Student: The site on indole-3-glycerol phosphate synthase, a bacterial enzyme of tryptophan biosynthesis, is mostly loops, with lysines and arginines close to glutamates. How does a binder satisfy one charge without running into the other?

Tutor: That is the problem for this nanobody, which must also replace the hydrogen bonds that those loops give up with water. Every structure and every effect on binding here comes from computation, and none from experiment.

Student: The target sequence is: MSVLDDIVDGVRIDLAERESELGLADLRAALADVDAPRDPMPHFRAAGSSVIAEVKRRSPSKGDLAEIPDPTVLARQYADGGAAAISVLTEQRRFGGSLADLRAVRAAVGTPLLRKDFIVTSYQLVEARAAGADLALLIVAALDDDLLRRLYDEARELGLTVLVEVHDEPETERAIELGAELIGVNARNLKTLAVDHDTFGRLAPLVPDDRVLVAESGISGPADVQRFVDQGARAVLVGEALVKDGDARRAVEQMTGLETNEGSTA

The starting nanobody, our first baseline, is: EVQLVESGGGQVETGGSLRLSCQASGSISDLEVQAWFRQRPGKEREFVATIDLFIGATTYGSSVKGRFTISRDNAKSTVYLQMNSLKPEDTAVYYCYADSDSDESWGQGTQVTVSS

The predicted pose of the binder on its target:
Amino acid sequence: MSVLDDIVDGVRIDLAERESELGLADLRAALADVDAPRDPMPHFRAAGSSVIAEVKRRSPSKGDLAEIPDPTVLARQYADGGAAAISVLTEQRRFGGSLADLRAVRAAVGTPLLRKDFIVTSYQLVEARAAGADLALLIVAALDDDLLRRLYDEARELGLTVLVEVHDEPETERAIELGAELIGVNARNLKTLAVDHDTFGRLAPLVPDDRVLVAESGISGPADVQRFVDQGARAVLVGEALVKDGDARRAVEQMTGLETNEGSTA
Amino acid sequence: EVQLVESGGGQVETGGSLRLSCQASGSISDLEVQAWFRQRPGKEREFVATIDLFIGATTYGSSVKGRFTISRDNAKSTVYLQMNSLKPEDTAVYYCYADSDSDESWGQGTQVTVSS
Repeated sequence: MSVLDDIVDGVRIDLAERESELGLADLRAALADVDAPRDPMPHFRAAGSSVIAEVKRRSPSKGDLAEIPDPTVLARQYADGGAAAISVLTEQRRFGGSLADLRAVRAAVGTPLLRKDFIVTSYQLVEARAAGADLALLIVAALDDDLLRRLYDEARELGLTVLVEVHDEPETERAIELGAELIGVNARNLKTLAVDHDTFGRLAPLVPDDRVLVAESGISGPADVQRFVDQGARAVLVGEALVKDGDARRAVEQMTGLETNEGSTA
Repeated sequence: EVQLVESGGGQVETGGSLRLSCQASGSISDLEVQAWFRQRPGKEREFVATIDLFIGATTYGSSVKGRFTISRDNAKSTVYLQMNSLKPEDTAVYYCYADSDSDESWGQGTQVTVSS
């Protein structure tokens, strides 16, 4: 039993409760009043690095005491800094997130929003759309090939941009076969939970030039962003490094617009 | 910013037990994971055990599963490795590891020697 399996089990329990309160058909009907998703892909394809700036509530080491702040304050700072997208954690048990946070951030900013969660059902994709997300996350390690294909196709039919997250060579091959346009490489090993600094550099050369790469985890500042950009990243997903010095707007600015140096293979 | 201090290493006979401790200090508020790795003589560093700080889930390397137990005292920011049924193959330097989504830290290591 992996940590990912435990997280997904908890997600399914919480999901079942939400489904009992509002069925899928009613949720789909609510989409009639929701704006079409914004397309973030032009931002990611433009010259210079793009930042996907993450909002998360929980600090495990301090427990829940530090996790009550209004997520919209941080989201506005990220937007003012020029973030190409804002990632909002909605998983409750591990991260203390919620769909209410996503809806609040949607109301506060015009920036494209990523629902950062463990999506394993169609219901969760429709939920993301209804809450105002423009992107959804699919984690290859959590999904078999049939389910990954179905959820990817359904997300695209809903107008969502899909960030497809991979951790190793087999998962990268699955994302390429899927036809994923936006591929996130997560440096965290799913078995050990440790960060492997070499992961992005190892996986990026496998990905065709027409796909957009996102570097996830292992970013502590602009120097790390520059290194990933030199290895082929067009975007970076960043959380705690954006808030550690108390000026999230400036942190986003410093990580945006970095271009490849000479000698890059991309 | 995060300092990790291991203790509890030493020499023990085959079949014996040891308990390692690793105290984290400094900028610990954003730690997400604590773990143990080891380096056996002439071998590369290998995974031993990990604990997720969000929900306390644990995972073990195949060579130690069922014999070793990782646990954490949240109030002390201390992770333990209880090592039971020790074998000569468990002789190694044991390293404490901790990370957040942006940074990682390693302890200096503590020697465990299992004699025949």

Tutor: Numbering is sequential along each chain, without an antibody scheme. Mutations always refer to the binder, and each trial is compared with the baseline, the best design so far.

Student: Take this statement: S102→E, in CDR3, would impair recognition of the target. True?

Tutor: True, predicted recognition is impaired, so the baseline stays. The serine lies against the target's S220 and E240 and hydrogen-bonds to E240. Glutamate keeps the S220 contact but exchanges E240 for the target's A241, bonding to its backbone, and the binder's D101 also loses touch with E240. A small hydroxyl probably suits that acidic neighbour better than another carboxylate does.

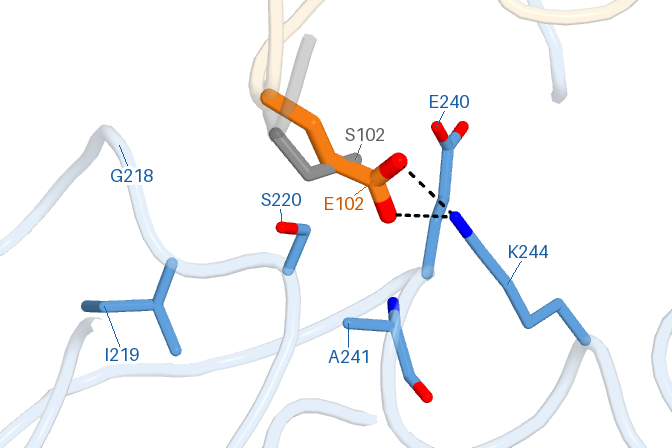
S102→E near the target's S220, E240 and A241, with the old side chain gray, the new one orange and target residues blue. Only one of the repeated predictions is pictured each time, with dashes for its possible hydrogen bonds; the discussion ignores those that don't recur across predictions.

Student: Should D52→T/S100→Y be avoided?

Tutor: Yes, predicted binding drops sharply, and we discard the pair. In the baseline, D52 in CDR2 forms a salt bridge with the target's R94, and S100 in CDR3 hydrogen-bonds to the target's E240. The mutant has no reliable bound structure. Losing the charge or crowding the serine's place could each be responsible.

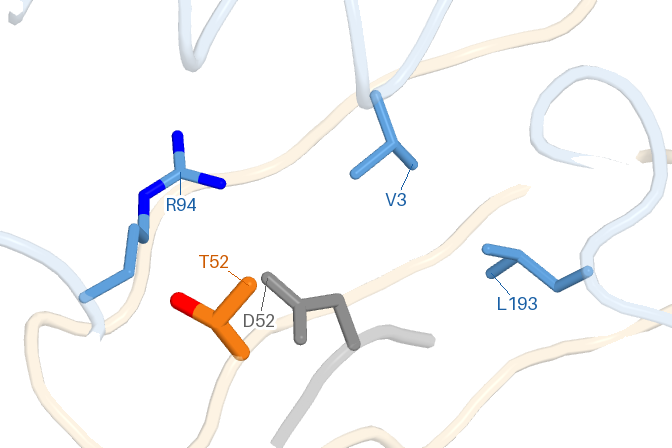
D52→T with the target's V3, R94 and L193.

Student: Is complex formation favoured or disfavoured by L31→T, in CDR1?

Tutor: Neither; predicted formation is about the same, and we keep leucine. Its backbone hydrogen-bonds to the target's S61, whereas threonine makes no lasting contact. That bond appears dispensable.

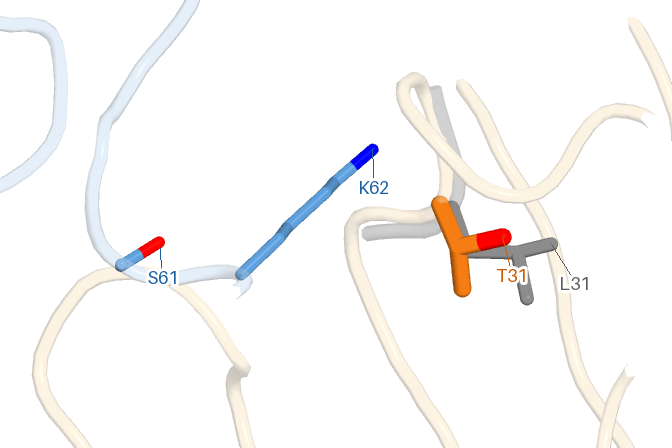
L31→T beside the target's S61 and K62.

Student: If L31→Y/E104→N were made, would binding suffer?

Tutor: Yes, predicted binding suffers badly, so neither is kept. Besides L31's backbone bond, the baseline has E104 in CDR3 resting on the target's H197 and hydrogen-bonding to it. The mutant cannot be placed with confidence. Tyrosine may be too bulky or asparagine too short, but this trial cannot separate them.

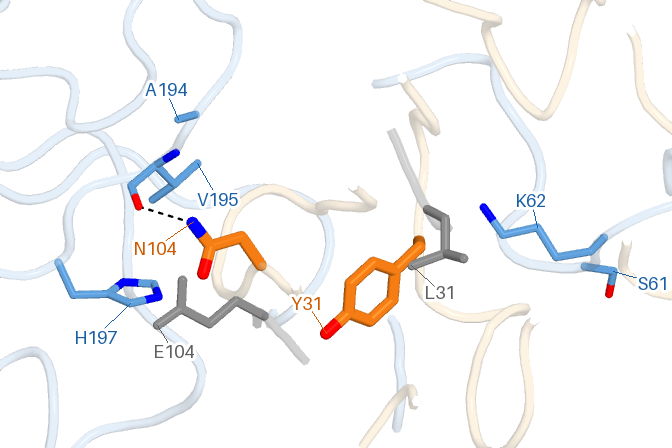
L31→Y/E104→N with the target's S61, K62, A194, V195 and H197.

Student: Suppose I claim that S29→Q, in CDR1, would impair recognition. True?

Tutor: Not true; modelled recognition stays steady, as does the baseline. Serine's backbone hydrogen bond to the target's S59 gives way to glutamine leaning on the target's K62, apparently an even trade.

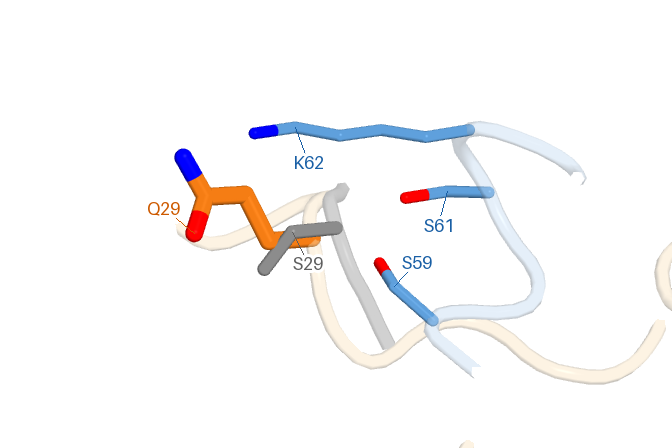
S29→Q near the target's S59, S61 and K62.

Student: Should D101→E/E104→Q, both in CDR3, be avoided?

Tutor: No, the pair boosts predicted binding and becomes the baseline. E101 retains the aspartate's salt bridge to the target's K56 and its backbone bond to the target's G218. It adds hydrogen bonds to the backbone of the target's G239 and E240, and its own backbone bonds to E240, although it remains near the like charges of the target's E54 and E240. Q104 keeps the target's H197 and adds a bond to the backbone of the target's V195. Longer reach at 101 and a neutral amide at 104 are both plausible contributors.

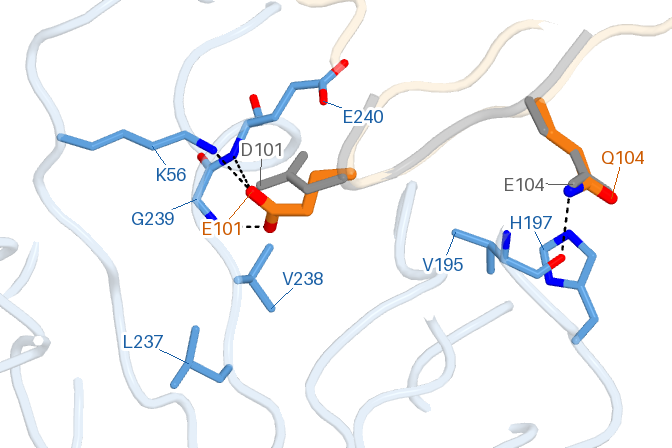
D101→E/E104→Q with the target's K56, V195, H197, G239 and E240.

Student: Is complex formation favoured or disfavoured by E32→Q/D99→F/S100→R?

Tutor: Strongly disfavoured in the prediction, so we leave it behind. E32 in CDR1 bridges to the target's K56 and R188. D99 in CDR3 pairs with R188 too and bonds to the target's V195 backbone, while S100 bonds to the target's E240. No trustworthy complex emerges for the mutant. Removing both acids while adding bulk and positive charge may overwhelm this basic patch, but no single mutation can be blamed.

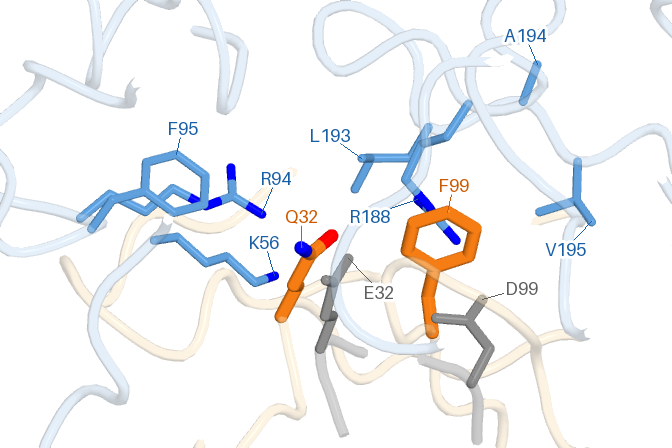
E32→Q and D99→F with the target's K56, R188, L193 and V195.

Student: With S29→D/E32→D, would binding suffer?

Tutor: Yes, predicted binding suffers, and the baseline stands. S29 only grazes the target's S59 and S61 in this baseline; D29 bonds to both through its backbone and forms a salt bridge with the target's K62. But D32 holds only the target's R188, letting go of K56, and the binder's E101 loses its backbone bond to the target's E240. My inference is that position 32 needs glutamate's length to span both bases, though it isn't tested alone.

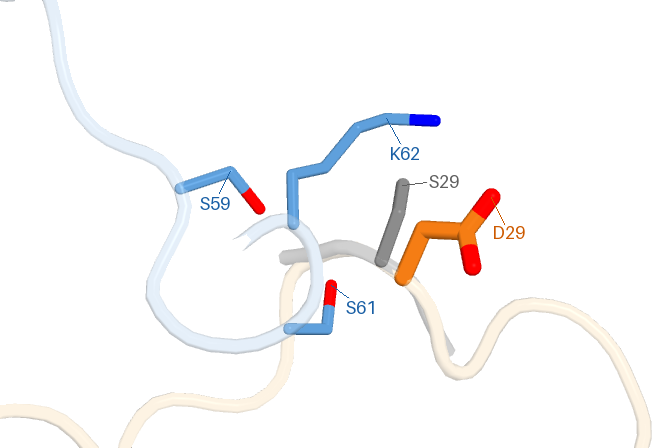
S29→D beside the target's S59, S61 and K62.

Student: S29→F would impair recognition. True or not?

Tutor: Not true; predicted recognition is little changed, and serine stays. Where serine has only a glancing contact, phenylalanine makes backbone bonds to the target's S59 and S61 and lies against its K62. Extra contacts at this position evidently need not bring a gain.

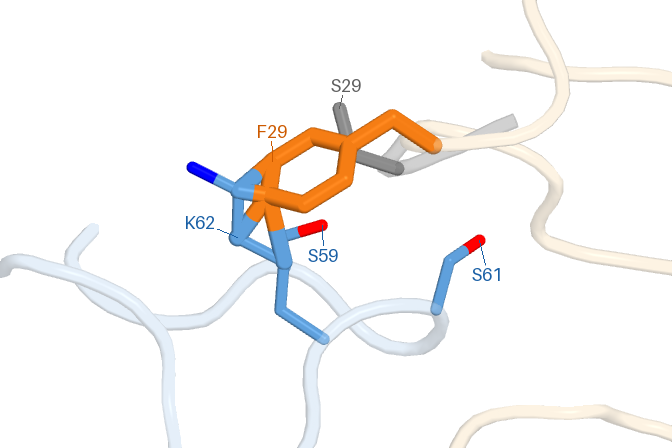
S29→F with the target's S59, S61 and K62.

Student: Should D99→N be avoided?

Tutor: No, it boosts predicted binding greatly and joins the baseline. The salt bridge with the target's R188 becomes a hydrogen bond, and the backbone partner switches from the target's V195 to its L193. The binder's Q104 also stops resting against the target's H197.

Student: How can giving up a salt bridge help?

Tutor: A carboxylate is costly to strip of water, and the binder's E32 already offers R188 a negative charge. Asparagine is about the same size, neutral, and able to donate hydrogen bonds as well as accept them. It probably keeps the polar fit while easing the crowding of acids.

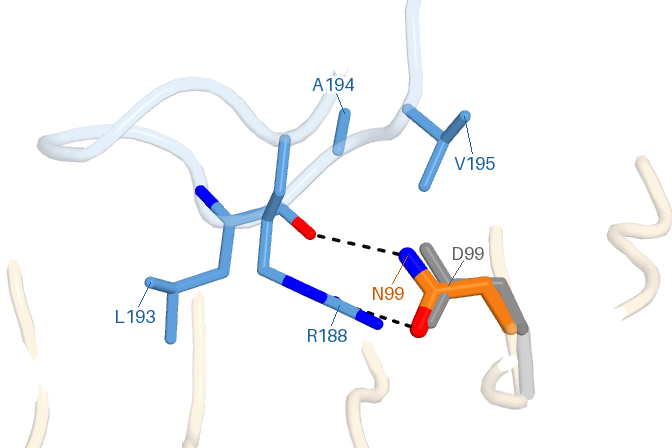
D99→N among the target's R188, L193, A194 and V195.

Student: Is complex formation favoured or disfavoured by D52→Y/F54→I/T59→Y, all in CDR2?

Tutor: Heavily disfavoured, by prediction, so none is adopted. In the baseline, D52 pairs with the target's R94, F54 nestles against the target's P60, R94 and F95, and T59 touches the target's K191. The mutant's placement is too uncertain to read contacts from. Both trials that replace D52 fare very poorly, which hints that its salt bridge matters, but each includes other mutations.

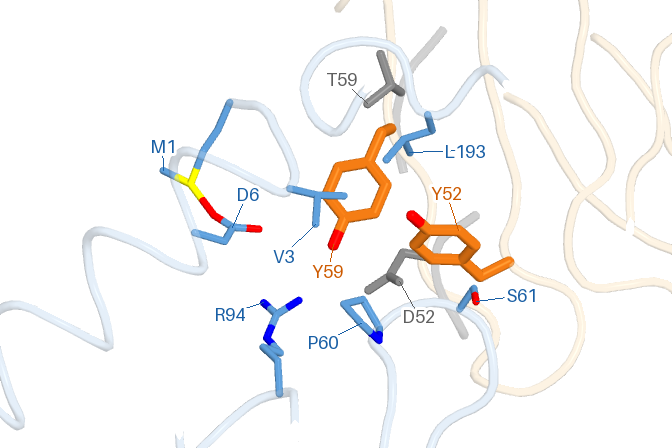
D52→Y and T59→Y with the target's V3, D6, P60 and R94.

Student: If V33→P were made in CDR1, would binding suffer?

Tutor: Yes, modelled binding suffers severely, and valine stays. It sits against the target's L193, while proline has no consistent partner. The binder's E32 also loses its salt bridge to the target's K56, and the binder's S29 and D30 lose their contacts with the target's S59 and E240. New contacts elsewhere, such as E32 against the target's K62, don't compensate. Proline restricts the backbone and lacks an amide hydrogen, so it probably distorts the loop.

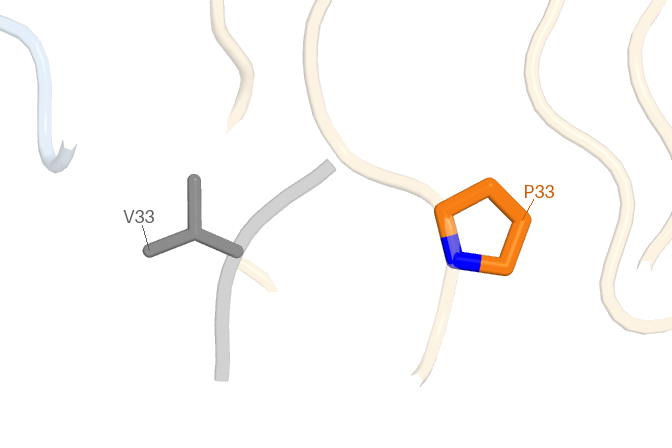
V33→P, with the old binder laid onto the new pose and no target residue near enough to draw.

Student: Another statement: I28→T/D103→Y would impair recognition. True?

Tutor: Not true; computed recognition holds about level, and the baseline is unchanged. In CDR1, I28 brushes the target's S61, and threonine gains a backbone bond to it. In CDR3, D103 has no stable contact, and tyrosine just skims the target's E240. Both positions seem peripheral.

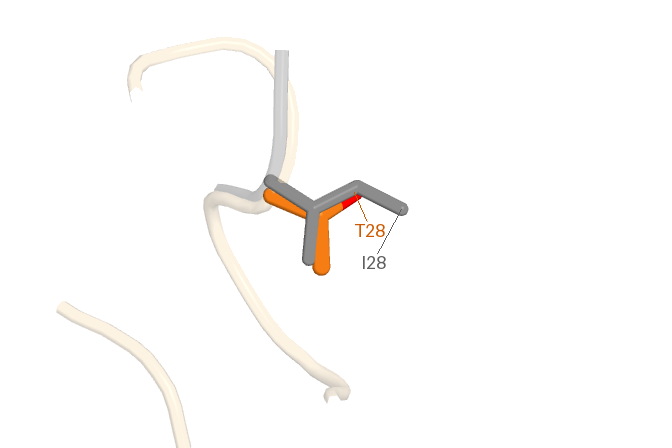
I28→T, with no target residue near enough to draw.

Student: Should S29→F/D103→Y be avoided?

Tutor: Not necessarily; it is predicted to be neutral, though we don't carry it forward. In this baseline, S29's backbone bonds to the target's S59, and phenylalanine swaps that for contact with the target's K62. Y103 again only skims the target's E240. Neither ring seems to find a surface worth burying.

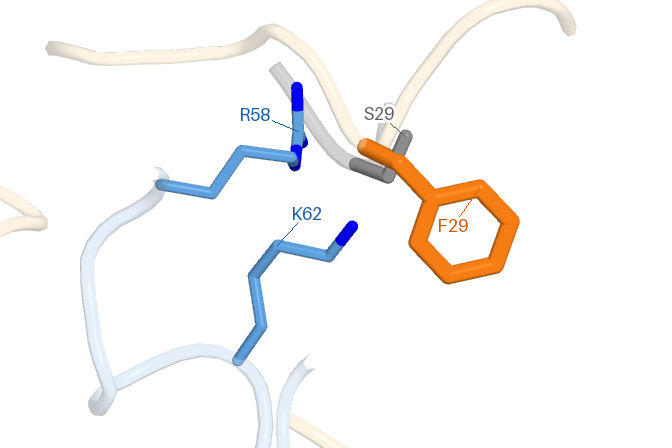
S29→F near the target's R58 and K62.

Student: Is complex formation favoured or disfavoured by S29→F/D30→S/Q34→M, all in CDR1?

Tutor: Favoured in the prediction, making this the new baseline. D30 presses a negative charge against the target's E240, whereas serine hydrogen-bonds to it. The binder's E32 and E101 also cease to sit close to that charge. F29 gives up the backbone bond to the target's S59 and lightly touches the target's loop from R58 to S61. Neither Q34 nor M34 has a steady target contact. In CDR2, D52 settles against the target's R94, A57 gains the target's V3, and F54 trades the target's F95 for its S59.

Since S29→F is neutral in earlier trials, relief of repulsion at position 30 is the likeliest explanation, but an indirect effect of M34 can't be excluded.

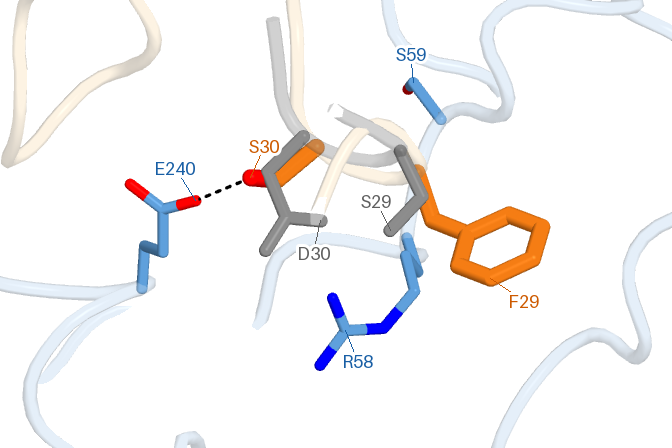
S29→F and D30→S with the target's R58, S59 and E240.

Student: Which design is best overall?

Tutor: This last one, carrying S29→F/D30→S/Q34→M/D99→N/D101→E/E104→Q. Its interface is confidently modelled, and its predicted binding is far better than the starting nanobody's.

Its sequence is: EVQLVESGGGQVETGGSLRLSCQASGSIFSLEVMAWFRQRPGKEREFVATIDLFIGATTYGSSVKGRFTISRDNAKSTVYLQMNSLKPEDTAVYYCYANSESDQSWGQGTQVTVSS

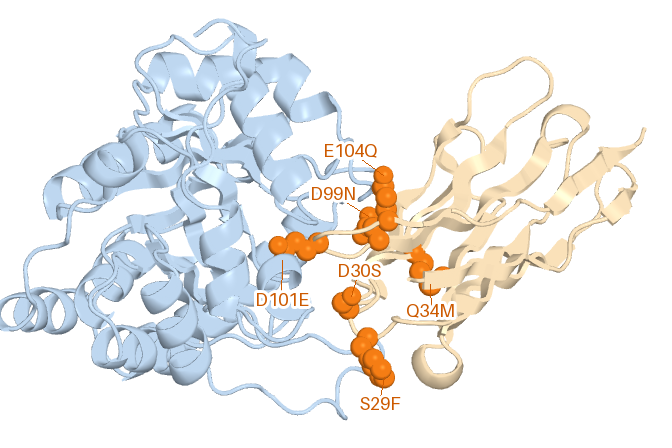
The final complex, with the target pale blue, the binder pale orange and side chains that differ from the start as orange spheres.

Student: So what does this target want from a binder?

Tutor: The predictions favour acids placed where they meet a base: the binder's E32 spanning the target's K56 and R188, E101 reaching K56 and the target's backbone at G239 and E240, and D52 pairing with the target's R94. They favour neutral hydrogen bonders close by: serines at binder positions 30, 100 and 102 facing the target's E240, asparagine at 99 beside its R188, and glutamine at 104 by its H197. The binder's V33 and F54 supply hydrophobic contact with the target's L193 and P60, respectively, while positions 28, 29 and 103 look tolerant.

They argue against glutamate at 102 and proline at 33. Less certainly, because those mutations come in groups, they discourage an acid at 30, shortening E32, replacing D52 and putting bulky side chains at 99 or 100. Of these preferences, the clearest gain comes from an amide at 99, where a neutral partner for the target's R188 is predicted to do much better than another charge.